# Reading a minibinder's interface, one change at a time

Our starting design is a 67-residue minibinder with three helices and a short C-terminal tail. It sits against a cupin type-2 domain-containing protein from Eubacteriales. Every structure and binding outcome here is computed, and none has been measured.

Target: MNGEHIDMAQMPWTQIKPGADRITIHGEKCSAVLNRIVFGFPDYYHKHTNEQISYIVSGSCDFTVGELTYHAGQGDFIVIPSDTVHNATVTDPAGCTMLDIFSPRREEFPAGNPGWNAGNGV

Starting design: QFRPKATPEEIDALYAEARRKIREGFPDPEERRMNLRHAERVYLEARRTGDAEALEKLAAAGPSVPF

Backbone model:
Amino acid sequence: MNGEHIDMAQMPWTQIKPGADRITIHGEKCSAVLNRIVFGFPDYYHKHTNEQISYIVSGSCDFTVGELTYHAGQGDFIVIPSDTVHNATVTDPAGCTMLDIFSPRREEFPAGNPGWNAGNGV
Amino acid sequence: QFRPKATPEEIDALYAEARRKIREGFPDPEERRMNLRHAERVYLEARRTGDAEALEKLAAAGPSVPF
Repeated sequence: MNGEHIDMAQMPWTQIKPGADRITIHGEKCSAVLNRIVFGFPDYYHKHTNEQISYIVSGSCDFTVGELTYHAGQGDFIVIPSDTVHNATVTDPAGCTMLDIFSPRREEFPAGNPGWNAGNGV
Repeated sequence: QFRPKATPEEIDALYAEARRKIREGFPDPEERRMNLRHAERVYLEARRTGDAEALEKLAAAGPSVPF
């Protein structure tokens, strides 16, 4: 059984929507997802069964989880329980990049990592 | 750059479209209620200021979210 090394400097961003780019890395039991979101991106409140831990890689946002809103800057973590409505509003004019960890995997996101694509679909 | 104020009629039309997209795009009642509440706040601010940019983005967006 082998791991996978991913050189993130060589990973292309996929535009999901105007102003939102993503890189998705799937493991066996979890996903690591980078989201790069522009200032002024519209707010959408949504939930999923996956538990989520978000880490602010750069920039800042107001992160709403349920009825509470937290201001989060670079280096902060936000924990989003399963089935909890949430949204992040970018507050830094230069945008915000978040690393989102999901468990179980966010299966609806196509894998960005080559090892996942190369044989994982069996 | 400069953005002219939107008319009340334009703002009302954008709000109707945003609500339609939210009702169609969020079948879960909790998600739908939260997004409709947010759209109302954005609408009221647009009516107060004439600045419809945030409301235009809601009316233009699809139902999916990036995260």

The binder's helix 2 lies along a target loop running from G40 to K47. At one end, binder D28 and E30 form salt bridges with target K47. Further along, binder M34, N35 and H38 gather around target Y45, and binder R37 pairs with target E67. Helix 3 meets the same loop at target P42 and Y44, while the tail reaches the target's strands near K17, R22 and A88.

Each mutant is made from the parent, meaning the best design so far, and compared with it. Changes always refer to binder residues.

## 1. S64N

S64, in the tail, hydrogen-bonds to target K17 through the backbone. If only changes that improve predicted binding make the cut, does S64N qualify?

Result: It doesn't; predicted binding is flat. N64 only grazes target K17 and Y44. Binder G62 loses its bond to target K17, while binder F67 gains packing on target N35. The gain may offset the losses, and the parent stays.

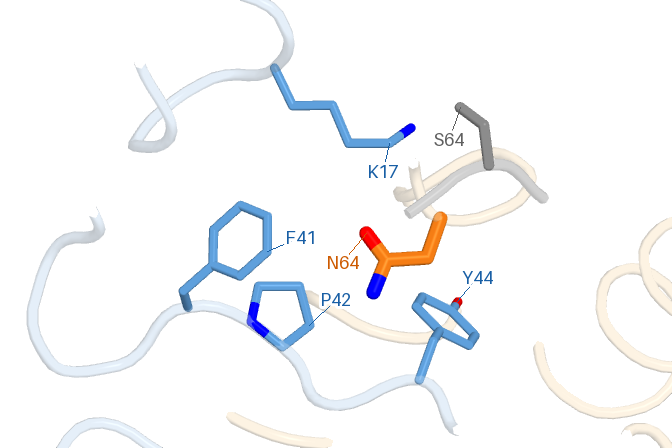
S64N near target K17, F41, P42 and Y44, with the old side chain gray, the new one orange and target residues blue. In every panel, a dashed line is a polar contact in that particular model; the text counts only contacts that most of the models share.

## 2. V65L

V65, next along the tail, packs against target Y44 and H46. How does V65L stack up against the parent?

Result: Roughly level in predicted binding, so it is set aside. L65 keeps target H46 and adds a backbone hydrogen bond to target R22, but leaves Y44. Binder P66 also slips off target A20. The longer side chain seems merely to reshuffle the tail.

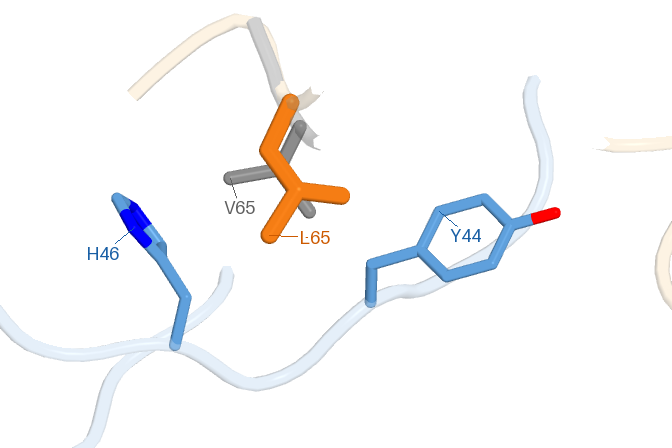
V65L beside target Y44 and H46.

## 3. L58K

L58, in helix 3, rests on target Y44. What happens to binding if it becomes lysine?

Result: Predicted binding stays put, and so does the parent. K58 hydrogen-bonds to the backbone of target D43, and binder P63 takes over on target Y44. The tail's backbone bonds to target K17 disappear, as does binder K57's packing on target P42. It looks like an even trade.

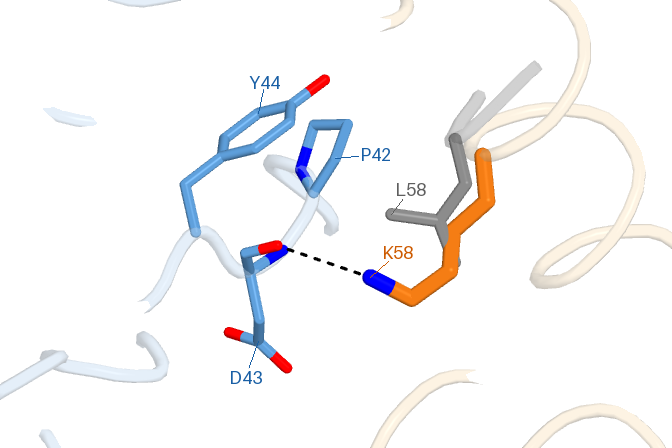
L58K with target P42, D43 and Y44.

## 4. N35E

Binder N35, in helix 2, packs on target Y45 and hydrogen-bonds to its backbone. Does N35E qualify as an improvement?

Result: It doesn't; predicted binding falls sharply, and the mutant is dropped. It has no reliable docked position, so there are no new contacts to read. A short, neutral amide probably fits against this backbone in a way that a longer, charged glutamate cannot.

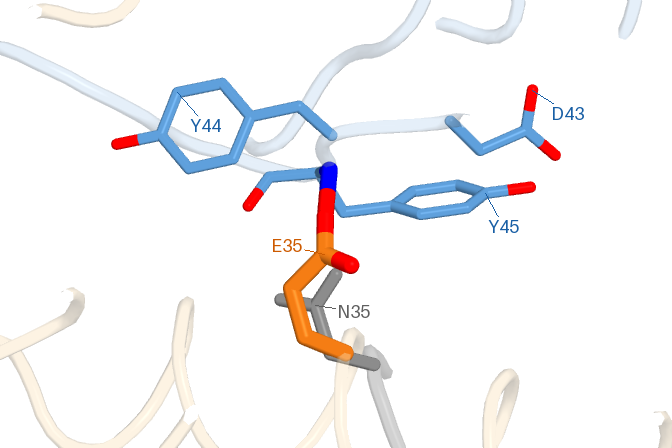
N35E next to target D43, Y44 and Y45.

## 5. A61L

A61, in helix 3, sets its methyl group against target Y44. How does A61L compare with the parent?

Result: About level in predicted binding, and not kept. L61 finds no lasting contact, and binder K57 and L58 lose theirs. Instead, binder A60 meets target P42, and binder S64 engages target K17 and Y44. The region apparently accommodates the extra bulk by shifting.

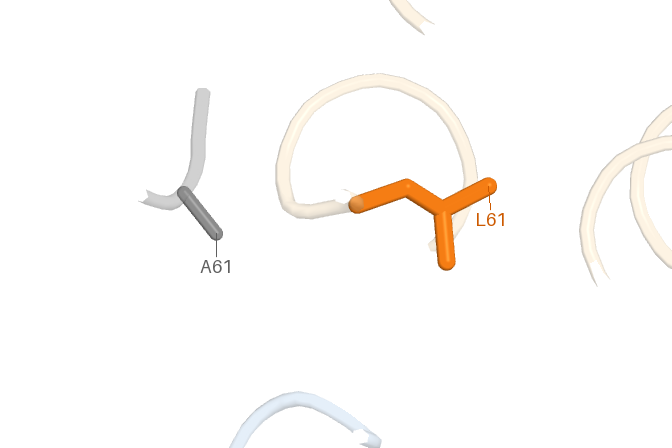
A61L, with the old binder laid onto the new pose and no target residue close enough to draw.

## 6. H38N

H38, in helix 2, packs against target D43 and Y45. What does introducing H38N do to binding?

Result: Predicted binding increases, and this mutant becomes the parent. N38 still packs on target Y45, while binder R41 forms a salt bridge with target D43. Binder F67 gains target N35, though binder F26 and L58 lose target Y44. Plausibly, removing the histidine ring lets the arginine reach the aspartate, a better partner for its charge.

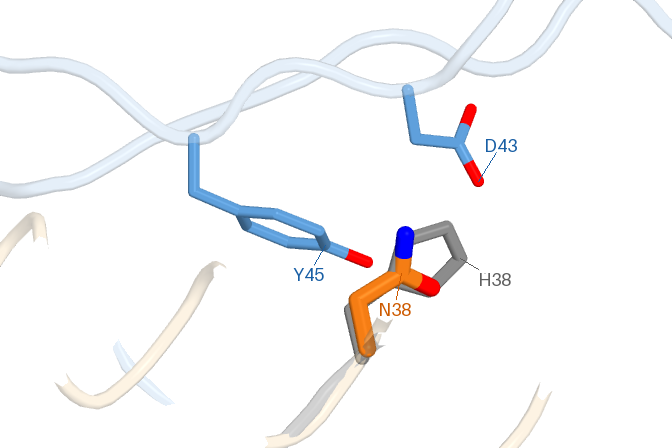
H38N alongside target D43 and Y45.

## 7. E31W

E31, early in helix 2, packs on target H46 and K47 and hydrogen-bonds to the K47 backbone. Does E31W make the cut?

Result: It doesn't; predicted binding drops steeply, and the parent stands. The mutant cannot be placed on the target with confidence. Tryptophan probably crowds this spot, and it lacks the carboxylate that can accept a backbone hydrogen bond beside a positive lysine.

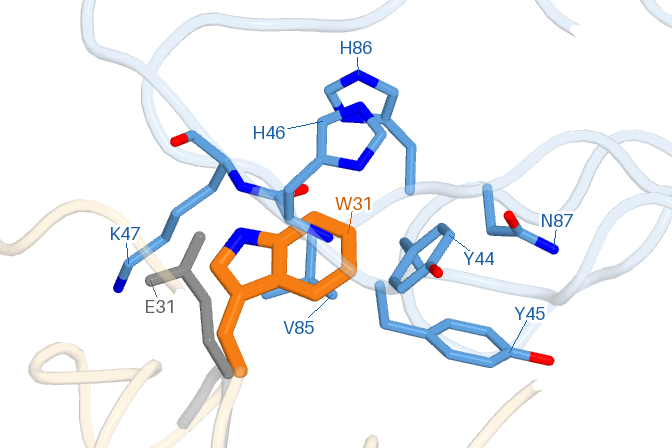
E31W laid onto the parent's pose, among target Y44, Y45, H46, K47, V85, H86 and N87.

## 8. M34F

M34, in helix 2, lies against target Y45 and V85. Where does M34F stand relative to the parent?

Result: Ahead of it in predicted binding, so M34F joins H38N in the parent. F34 retains both contacts and extends to target G66 and E67. A broad, rigid ring likely covers this patch better than flexible methionine, helped by the room a glycine leaves.

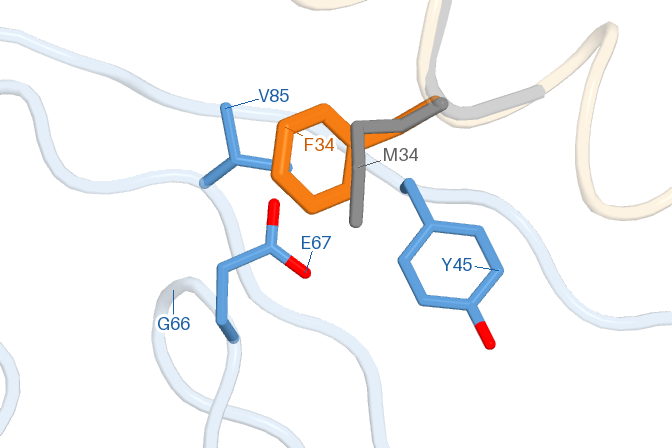
M34F with target Y45, G66, E67 and V85.

## 9. V65L

In the current parent, V65 packs on target H46 alone. What happens when leucine goes in here?

Result: Predicted binding holds steady, and valine stays. L65 only brushes target H46. Loosening this contact costs nothing apparent, suggesting that the side chain carries little load.

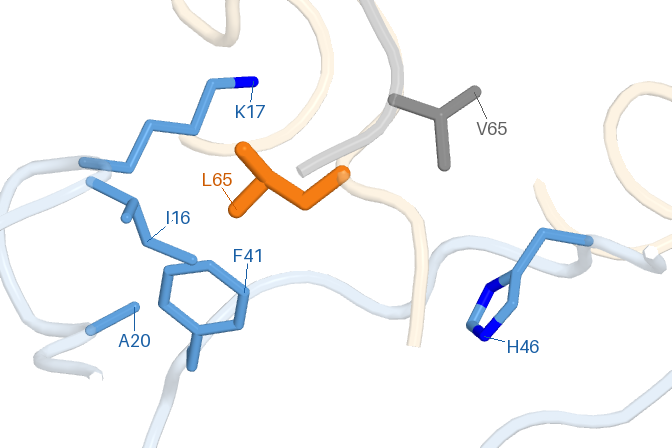
V65L near target I16, K17, A20, F41 and H46.

## 10. V42K

V42, in helix 2, has no regular contact with the target. Does V42K qualify as a gain?

Result: It doesn't; predicted binding is flat, and the parent remains. K42 forms a salt bridge with target D43, but binder R41 gives up that pairing and hydrogen-bonds to target Y45 instead. Binder P66 also picks up target I16. The aspartate seems simply to swap one positive partner for another.

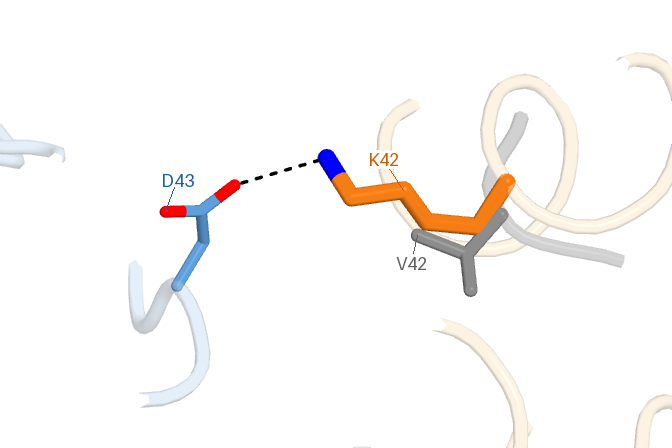
V42K beside target D43.

## 11. S64D

S64 still has its backbone hydrogen bond to target K17. How does S64D measure up against the parent?

Result: Roughly level in predicted binding, so serine is retained. D64 makes the same backbone bond, and no salt bridge appears despite the nearby lysine. A link through the backbone probably cares little which side chain is attached.

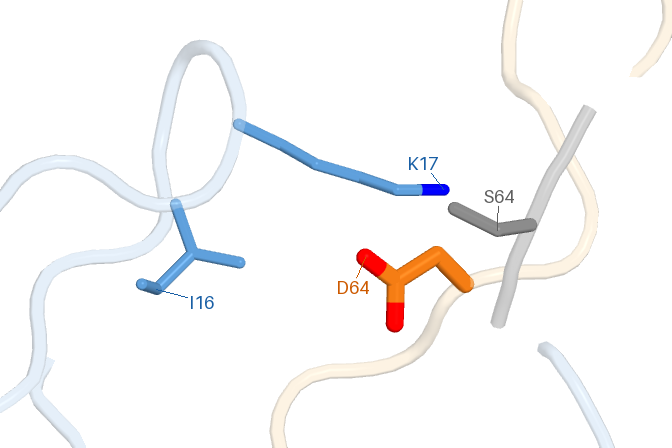
S64D with target I16 and K17.

## 12. N35F

In this parent, binder N35 packs on target Y45 and bonds to its backbone. What happens to binding with N35F?

Result: Predicted binding decreases drastically, and the change is discarded. The binder moves, putting F35 against target T14 and P110. Binder F34 and N38 also land on target P110, while binder D28 and E30 lose their salt bridges to target K47. As with glutamate, the likely problem is replacing a compact amide that fits the Y45 backbone.

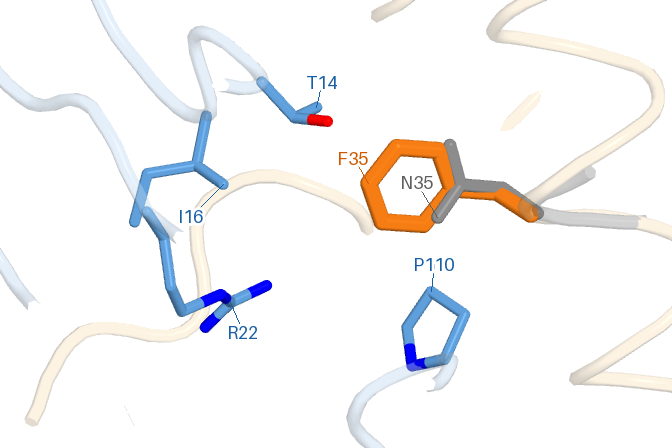
N35F, with the old binder laid onto the new pose, near target T14, I16, R22 and P110.

## 13. A59I

A59, in helix 3, makes no consistent contact with the target. Does A59I count as an improvement?

Result: It does; predicted binding goes up, and the parent now carries A59I too. I59 itself only skims target Y44. Elsewhere, binder I22 packs on target Y44, binder N38 bonds to the backbone of target D43, and binder A61 meets target P42. Binder K57 loses its bond to target G40. The effect looks indirect: isoleucine may adjust how the helices pack together and present their surfaces.

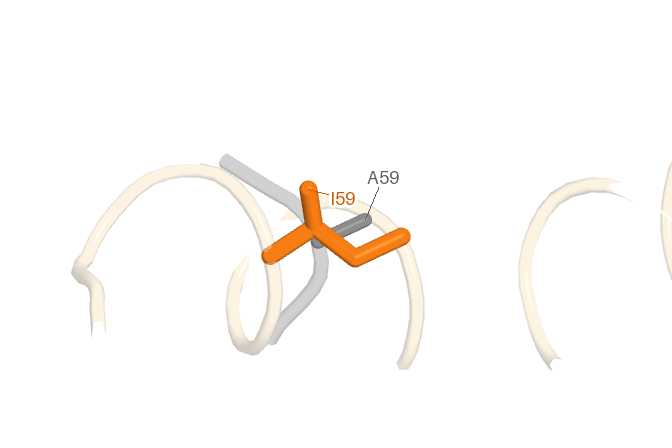
A59I, with no target residue near enough to draw.

## 14. Q1M

Q1, at the N-terminus, has no stable target contact. How does Q1M fare against the parent?

Result: About even in predicted binding, and not adopted. M1 is equally uninvolved. Binder R41 loses target D43 and binder K57 loses target P42, but nothing in the contacts links those losses to position 1.

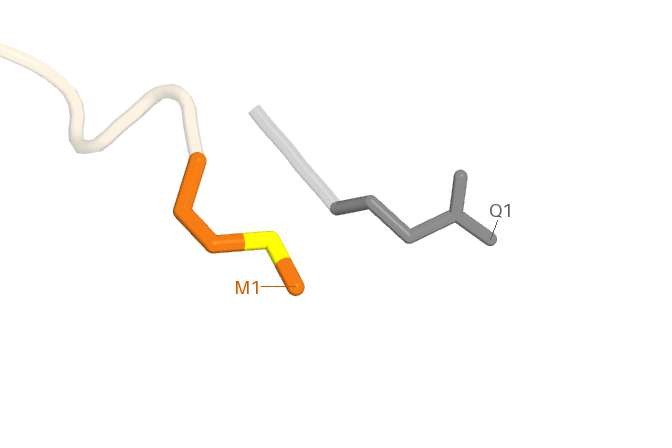
Q1M, with the old binder laid onto the new pose and no target residue within drawing range.

## 15. S64D

S64 now hydrogen-bonds to target K17 through its side chain as well as the backbone. What does aspartate do in this setting?

Result: Predicted binding stays put, leaving the parent as it is. D64 keeps only the backbone link, so serine's hydroxyl appears dispensable.

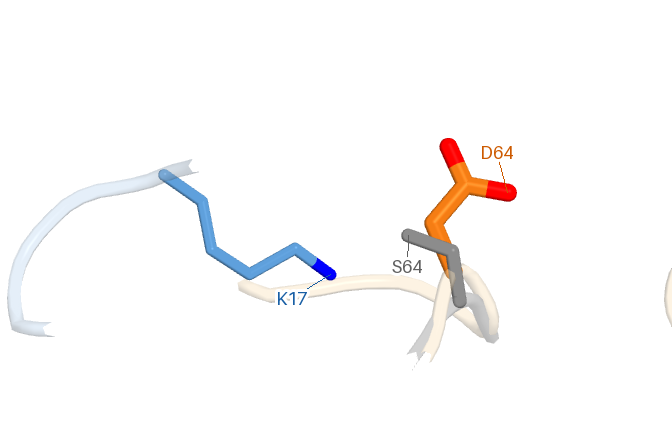
S64D next to target K17.

## 16. P8L

P8, in helix 1, makes no sustained contact with the target. Does P8L earn a place?

Result: It doesn't; predicted binding is flat. L8 makes no lasting contact either, and the interface is unchanged. A greasier side chain presumably has nothing to gain here.

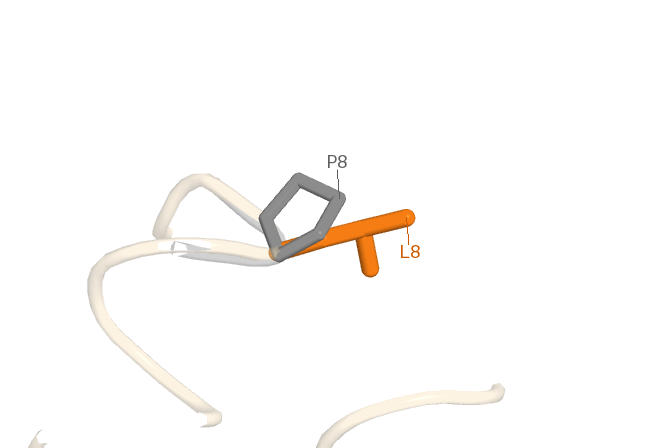
P8L, with no target residue close enough to show.

## 17. V65L

In this parent, V65 packs on both target Y44 and H46. How does V65L stack up now?

Result: Roughly level in predicted binding, so valine remains. L65 has no dependable contact, while binder F67 gains a backbone hydrogen bond to target R106. Again, the tail seems able to rearrange at little cost.

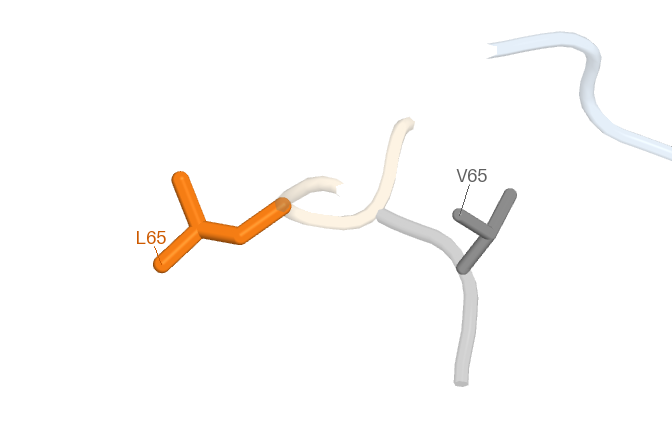
V65L, with the old binder laid onto the new pose and no target residue near enough to show.

## 18. A60E

A60, in helix 3, has no persistent target contact. What happens if it becomes glutamate?

Result: Predicted binding barely moves, and alanine stays. E60 finds no partner, so its charge probably faces solvent. Binder F67 gains target M98 and binder R41 loses target D43, shifts with no evident tie to the change.

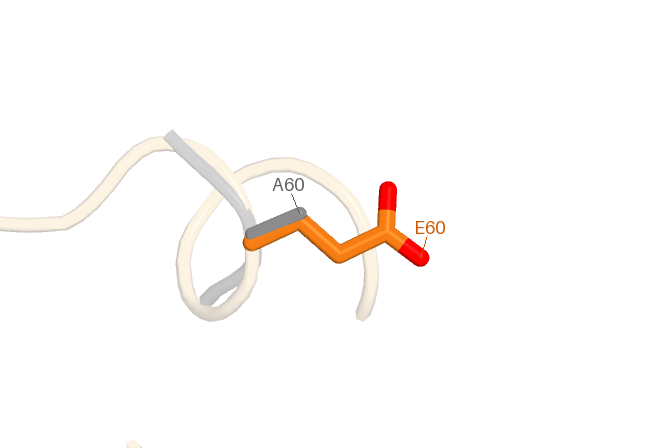
A60E, with no target residue within drawing range.

## The best design

The best design combines H38N, M34F and A59I. Its predicted binding is far better than the starting design's, and its interface is modelled with confidence.

Final design: QFRPKATPEEIDALYAEARRKIREGFPDPEERRFNLRNAERVYLEARRTGDAEALEKLIAAGPSVPF

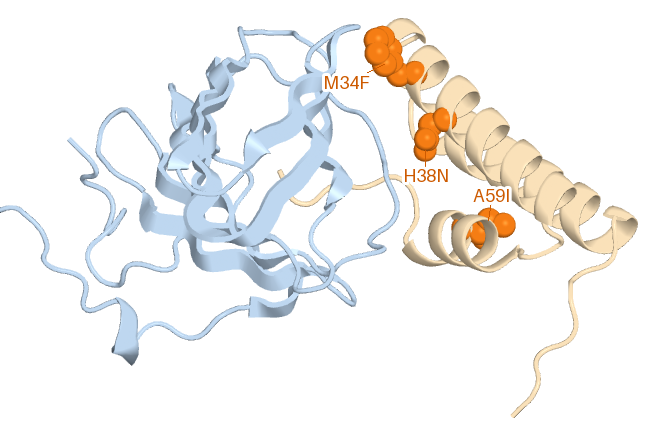
The whole final complex, with the target pale blue, the binder pale orange and the side chains that differ from the start as orange spheres.

## What this target wants

The predictions favor a binder whose helix 2 reads the backbone of the target's D43 to K47 stretch with well-fitted polar groups. Binder E31 bonds to target K47, binder N35 to target Y45, and binder N38 to target D43. At binder position 38, asparagine is preferred over histidine.

Around those bonds, the models favor nonpolar cover and matched charges. Binder F34 spreads its ring across target Y45, G66, E67 and V85. Binder I22, F26, L58, P63 and V65 surround target Y44, with isoleucine at 59 probably helping indirectly. The acidic binder residues D28 and E30 face target K47, while binder R33 and R37 face target E67 and binder R41 faces target D43. The R41 pairing comes and goes in level mutants, and the other salt bridges were never changed directly.

The tail contributes backbone hydrogen bonds and packing from binder P66 and F67, but the swaps at 64 and 65 bring no predicted benefit. Neither does adding another positive residue near target D43. Above all, the predictions argue against tryptophan at binder position 31 and against glutamate or phenylalanine at 35, where the original side chains meet the target's backbone.